Student: How can a small helical binder cover a surface that mixes greasy methionines and leucines with charged and polar side chains? The target is an HTH merR-type domain-containing protein from Bacillales.

Target sequence: MYTIKQVSTLTRLSIDTIRYYEKIGLLPNIKRLPNKHRVFTQADMDRLQMITCMKKANLSLEEVKLYLGIAETSKMTPEMIAGMLQQKEKVKNQMAQLQTVLDFIDEKLAEGTWLKRKV

Starting binder: MSNEEQMEEVIELIKELLREALKEGDKEKAAVAGQLLYLAFMSEPDESSIRFLRERYERVARS

A model of the two together, with the target as the first chain:
């Protein structure tokens, strides 16, 4: 669950933009806490990321709204599955490289030395 | 063409495919095109990503 300020930080959208998207129906059914503050779910975050993507591509708000209606009932396509698996492998490779750096750091901290001289 | 320029070109192709599918009410094509567009924006502009997106675009555009 996310506050509107957290959503703004994570999406890089202004609070006013998020409120506008709610007002015009791009971001429907936002829940409210007993204190009337908005609370956003992961599904709301996914929807905002999609809106941001489509707006970066210069689609009109009407085109974005039409696409979101289709996307809500669409399964992940074979094309998207294959692409996501490709991206997953790229991320796994990056993590392996970072793990090597982490292991080096842990080793040096355990030794208490920076570089051993073999004299 | 630089990889960045090639990725921008592929994004434009996928975007226009999505716009046409939405205009025509082709829900299947719109779903695929929208998902490819999202994938393009999350991808680094490297040769393998560009090739993948271009090949999938061409298959969808022919359908």
């Amino acid at each position: 669950m996310y506050t509107i300020k957290q959503v703004s930080t994570l999406t890089r959208l202004s609070i006013d933009t998020i409120r506008y998207y709610e007002k015009i129906g791009l971001l429907p059914n936002i829940k409210r806490l007993p204190n009337k503050h908005r609370v956003f779910t992961q599904a709301d975050m996914d929807r905002l990321q999609m809106i941001t993507c489509m707006k970066k591509a210069n689609l009109s708000l009407e085109e974005v709204k039409l696409y979101l209606g289709i996307a809500e009932t669409s399964k992940m396509t074979p094309e998207m599955i294959a692409g996501m698996l490709q991206q997953k492998e790229k991320v796994k490779n990056q993590m392996a490289q970072l793990q090597t750096v982490l292991d080096f750091i842990d080793e040096k901290l355990a030794e208490g030395t920076w570089l051993k001289r073999k004299v | 063409m630089s990889n960045e320029e090639q990725m921008e070109e592929v994004i434009e192709l996928i975007k226009e495919l999505l716009r046409e599918a939405l205009k025509e009410g082709d829900k299947e094509k719109a779903a695929v095109a929208g998902q490819l567009l999202y994938l393009a924006f999350m991808s680094e502009p490297d040769e393998s990503s560009i090739r993948f997106l271009r090949e999938r675009y061409e298959r969808v555009a022919r359908s």

Tutor: It has to shield nonpolar groups from water while giving polar ones suitable partners. Every structure and effect discussed here is computed, and none is measured. Mutations are in the binder, and each variant is compared with the reference, the best design so far.

Student: What do V32E and Q35D do?

Tutor: Predicted affinity decreases. On the binder's second helix, V32 rests against target T77 and E79, whereas glutamate only grazes T77. The shorter D35 still touches target M80 but loses glutamine's hydrogen bonds to K75 and T77. Either loss could matter.

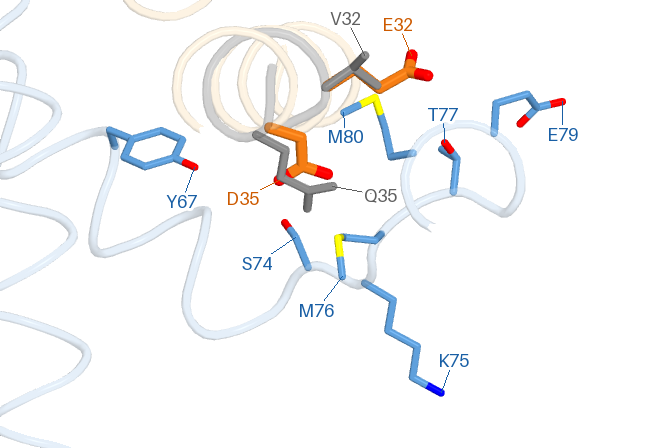
Close-up of V32E and Q35D near target K75, T77, E79 and M80, with old side chains gray, new ones orange and target residues blue. Here and below, any dashes link polar atoms that lie close in one sampled model; a bond that most other predictions lack is treated as absent in the text.

Student: And L18F with L37K?

Tutor: The pair is strongly disfavored by the calculation, which finds no reliable binding arrangement. These leucines, on the first and second helices, cover a nonpolar patch including target M54, A57 and L59. Extra bulk or a buried charge may disrupt it.

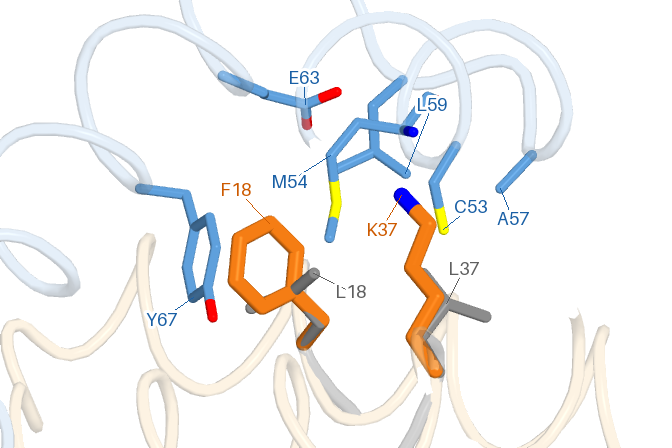
L18F and L37K, overlaid on the earlier pose, near target M54, A57, L59 and Y67.

Student: What about Q35E and S43N?

Tutor: This variant is predicted to bind better and becomes the reference. E35 keeps the hydrogen bonds to target T77, side chain and backbone, but loses the one to K75. Loop residue N43 gives up serine's bond to target Q87. These contacts don't explain the gain, though a carboxylate may suit the T77 donors.

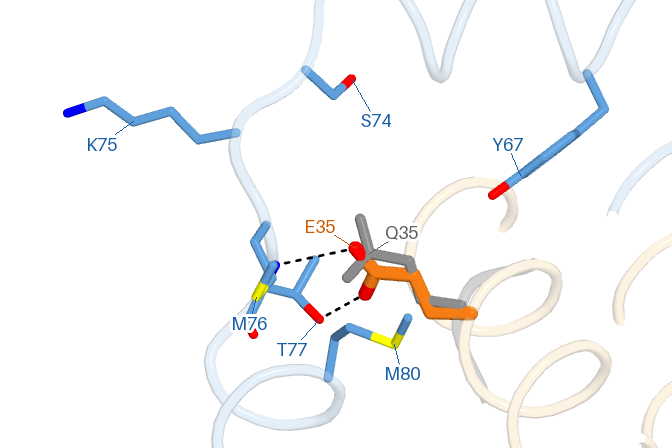
Q35E beside target K75, T77 and M80.

Student: How does E44P fare?

Tutor: Predicted affinity is essentially unchanged, so the reference stays. Neither residue makes lasting target contact from this loop position.

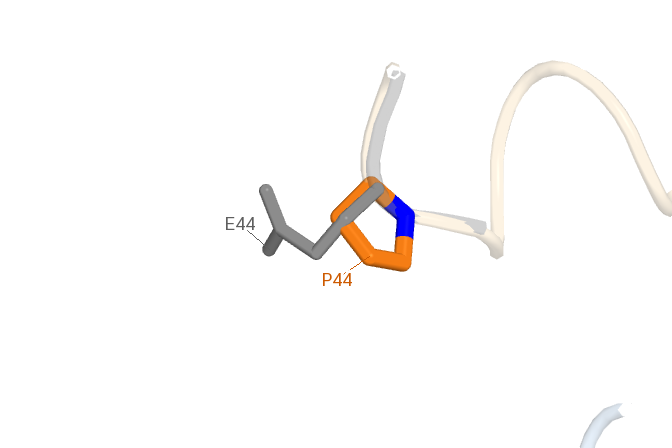
E44P, with no target residue close enough to draw.

Student: Suppose we combine V32L and F52L?

Tutor: That is expected to be a much weaker binder. F52, on the third helix, lies over target A82, G83 and Q86, a surface leucine no longer holds. L32 keeps target T77 but loses E79, and binder D46 loses its salt bridge to target K90.

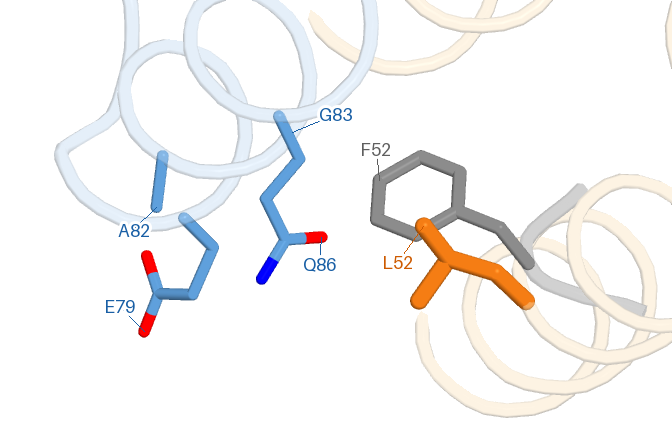
F52L facing target A82, G83 and Q86.

Student: What happens with L18F and R19F?

Tutor: Predicted affinity falls sharply, and the binder's placement becomes uncertain. L18 touches target L59, while R19 forms a salt bridge with target E63 and a hydrogen bond to the N58 backbone. Phenylalanine can make neither polar interaction, and the added ring at 18 may also crowd the interface.

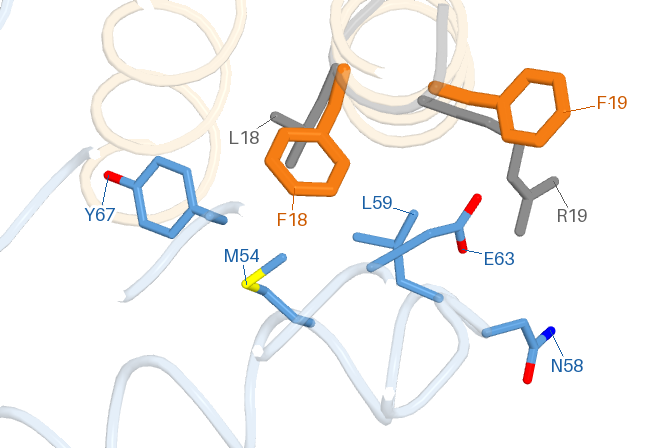
L18F and R19F, overlaid on the earlier pose, near target N58, L59 and E63.

Student: And S49N?

Tutor: The calculation favors it, making it the new reference. On the third helix, serine hydrogen-bonds to target K90, while asparagine also reaches Q86. Its longer amide, both donor and acceptor, plausibly suits this polar edge. Binder N43 also settles against target Q87.

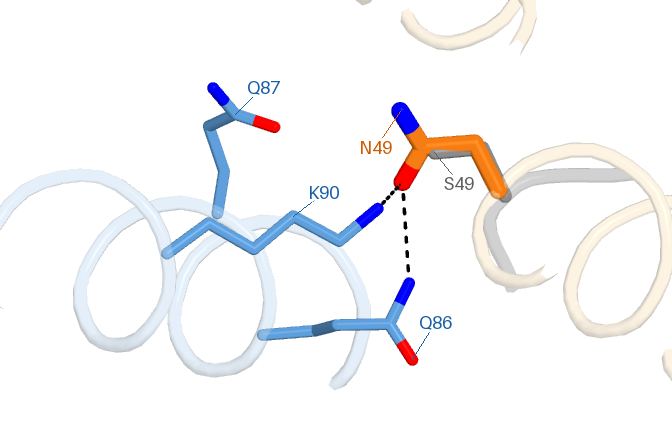
S49N with target Q86, Q87 and K90.

Student: What comes of V32E with R56A?

Tutor: It is predicted to bind far worse. Both original side chains touch target E79; E32 loses that contact and A56 scarcely retains it. Adding an acid while removing a nearby positive charge probably suits this acidic spot poorly.

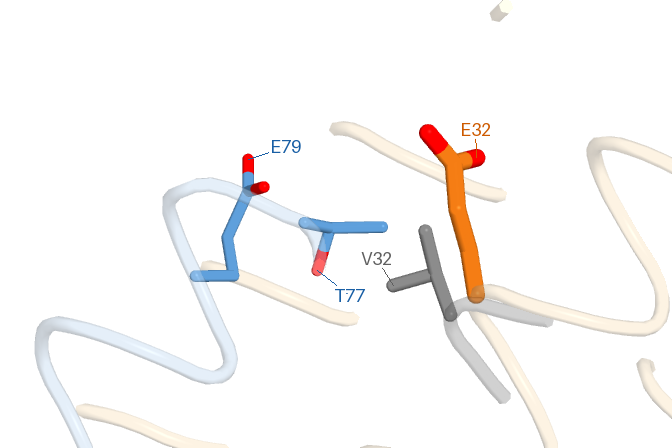
V32E near target T77 and E79.

Student: How about F41Y and F52W?

Tutor: Together they are heavily disfavored by the calculation. Y41 preserves the second helix's packing against target C53, K56 and A57, even adding a hydrogen bond to the A57 backbone. W52 keeps target A82 and G83 but loses Q86. These modest changes don't explain so large a drop.

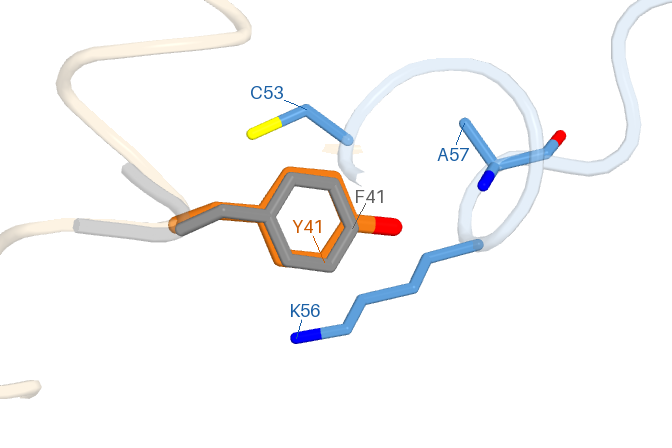
F41Y against target C53, K56 and A57.

Student: What do K15V and A31L do?

Tutor: Predicted affinity increases, and both are carried forward. On the second helix, A31 hardly reaches the target, whereas leucine nestles against target A71 and S74, perhaps filling spare space. On the first helix, V15 keeps target L59 but loses A57. Neither mutation can be credited alone.

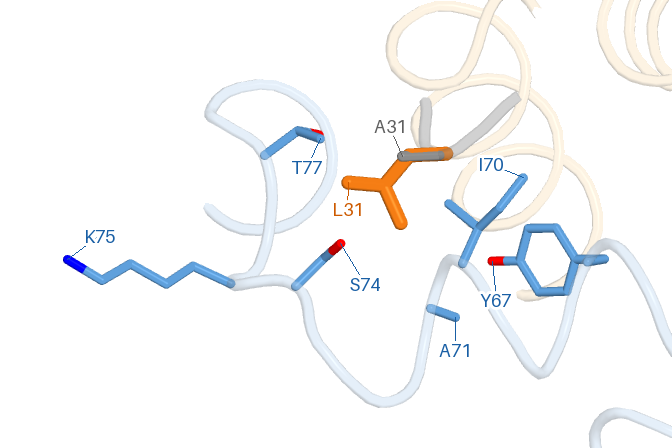
A31L among target Y67, I70, A71 and S74.

Student: And V32F alone?

Tutor: A much weaker binder is expected. The ring touches target E79 but loses T77, and binder R56 also leaves E79. This suggests that the position needs valine's compact shape as well as its nonpolar character.

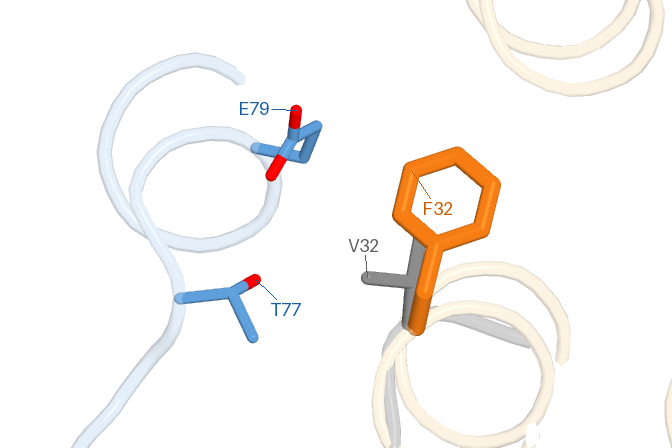
V32F beside target T77 and E79.

Student: What about K27L with M42F?

Tutor: Predicted binding is far worse, without a dependable docked structure. At opposite ends of the second helix, K27 touches target I70 and M42 touches target Q49. Swapping flexible chains for branched or rigid ones may spoil the fit.

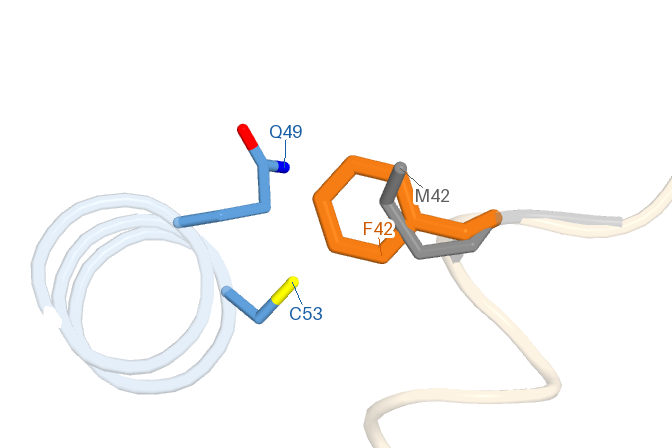
M42F, overlaid on the earlier pose, near target Q49 and C53.

Student: How do R19Y and Y38R fare?

Tutor: The calculation strongly disfavors them and cannot place the binder with confidence. Tyrosine cannot replace R19's salt bridge to target E63. Meanwhile, arginine brings charge to the second-helix position where Y38 lies against target M50 and M80, which is probably costly.

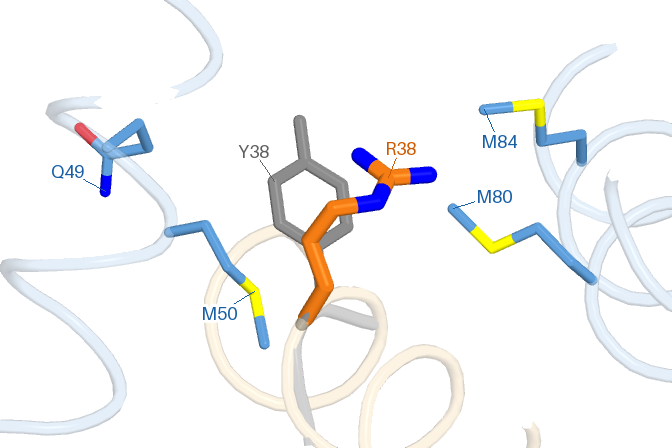
Y38R, overlaid on the earlier pose, near target M50 and M80.

Student: And R19N with K27G?

Tutor: Predicted affinity drops steeply, again with no trustworthy arrangement. Asparagine lacks arginine's reach and charge for target E63. Glycine removes the side chain touching target I70 and may loosen the helix.

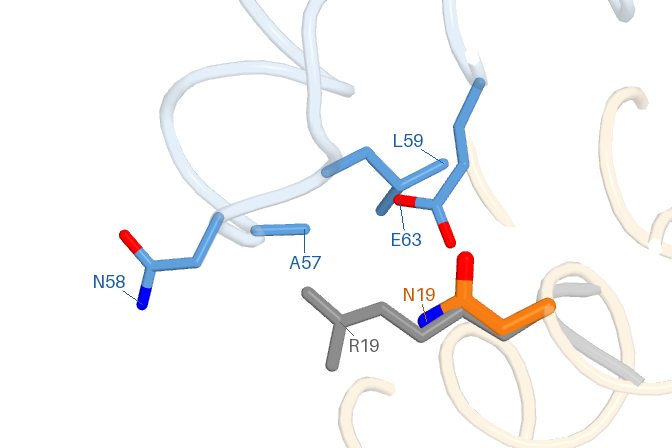
R19N, overlaid on the earlier pose, near target N58 and E63.

Student: What does G34I do?

Tutor: It is predicted to bind much worse, and no convincing complex emerges. G34, midway along the second helix, only brushes target M50 and Y67. That light contact may conceal a tight space with no room for isoleucine.

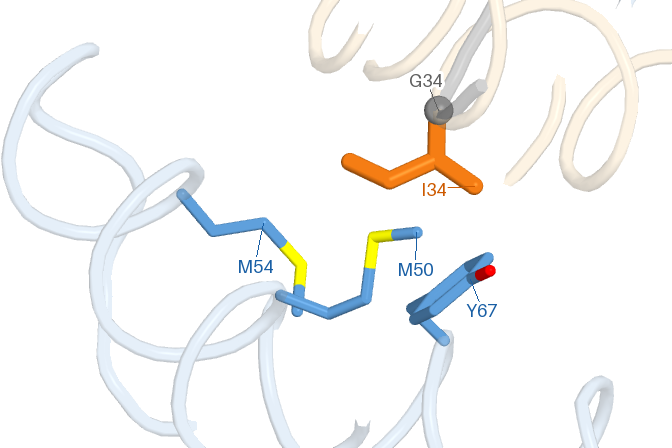
G34I near target M50, M54 and Y67.

Student: What about V32K and D46Q?

Tutor: This variant is expected to be a far weaker binder. K32 still touches target T77 and E79, but makes no salt bridge. In the loop, neutral Q46 forfeits aspartate's salt bridge to target K90. That loss may contribute, although every variant replacing V32 has also been disfavored.

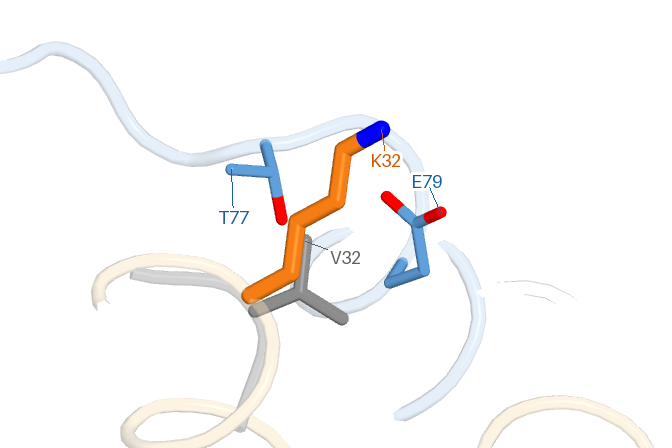
V32K alongside target T77 and E79.

Student: And E35W with S48W?

Tutor: Predicted affinity stays about level, so neither is kept. W35 trades hydrogen bonds to target T77 for packing across M80, G83 and M84. On the third helix, W48 trades a bond to target K90 for packing along Q86, Q87 and K90. Added surface may offset the lost polar interactions.

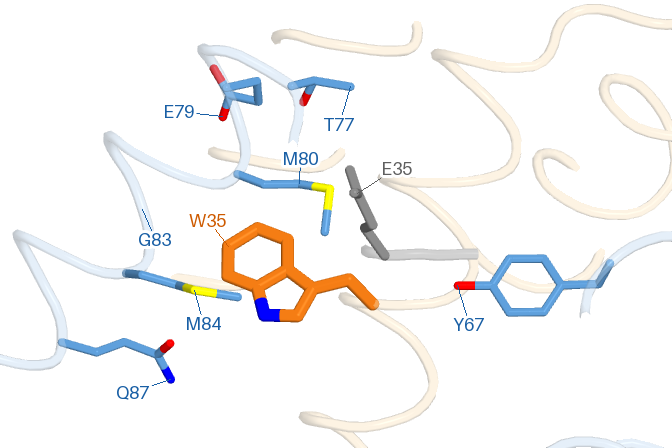
E35W near target T77, M80, G83 and M84.

Student: What happens with R19Q and F41Q?

Tutor: Predicted affinity decreases greatly, and the binder shifts position. Q19 touches target E63 but loses the salt bridge and the bond to N58. Q41 hydrogen-bonds to the target C53 backbone but leaves A57. Binder V32 and E35 also lose contacts with target T77, and new packing against target I81 apparently fails to compensate.

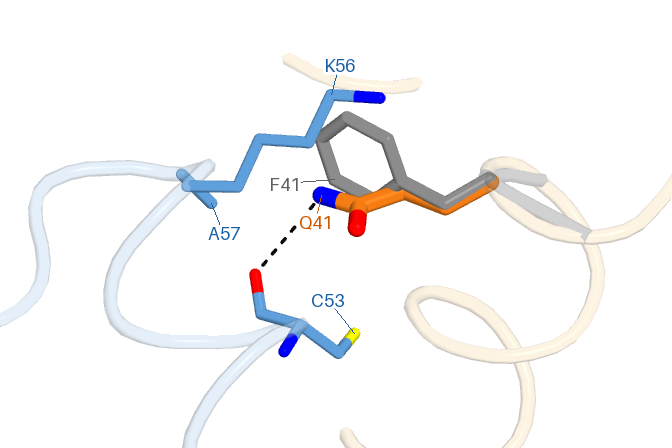
F41Q, with the old binder overlaid on the new pose, near target C53, K56 and A57.

Student: Which design is best overall?

Tutor: The one carrying K15V, A31L, Q35E, S43N and S49N. It is predicted to bind far better than the starting design, with a confidently modelled interface.

Final binder: MSNEEQMEEVIELIVELLREALKEGDKEKALVAGELLYLAFMNEPDESNIRFLRERYERVARS

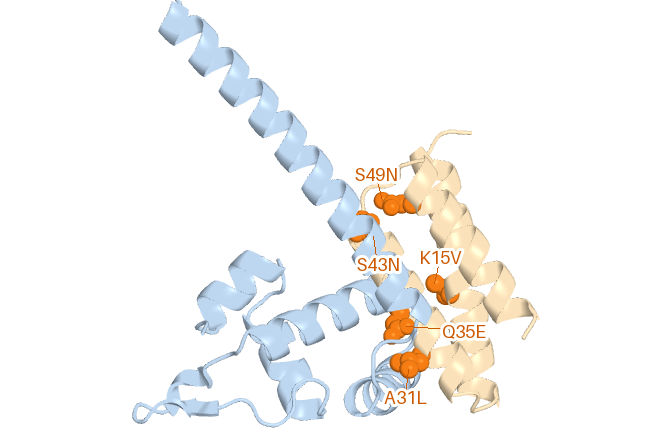
The whole final complex, with the target pale blue, the binder pale orange and side chains that differ from the start as orange spheres.

Student: So what does this target want from a binder?

Tutor: The predictions favor a closely fitted nonpolar center with polar partners around it. Binder L18, L22, L37, Y38, L39 and F41 cover the target's methionines and neighboring nonpolar surface, while F52 lies over target A82 and G83. Compact V32 and tiny G34 have the clearest support, since replacing either alone is strongly disfavored. Leucine appears welcome at binder position 31, alongside valine at 15.

Around that center, the calculation favors binder N49 for target Q86 and K90. Paired mutations also suggest keeping binder R19 for target E63, and D46 for target K90. Binder position 35 can take a glutamate bonding to target T77, or tryptophan packing when paired with W48. The predictions argue against bulk at 32 or 34 and, less directly, against charges in the nonpolar center or broken salt bridges at its edges.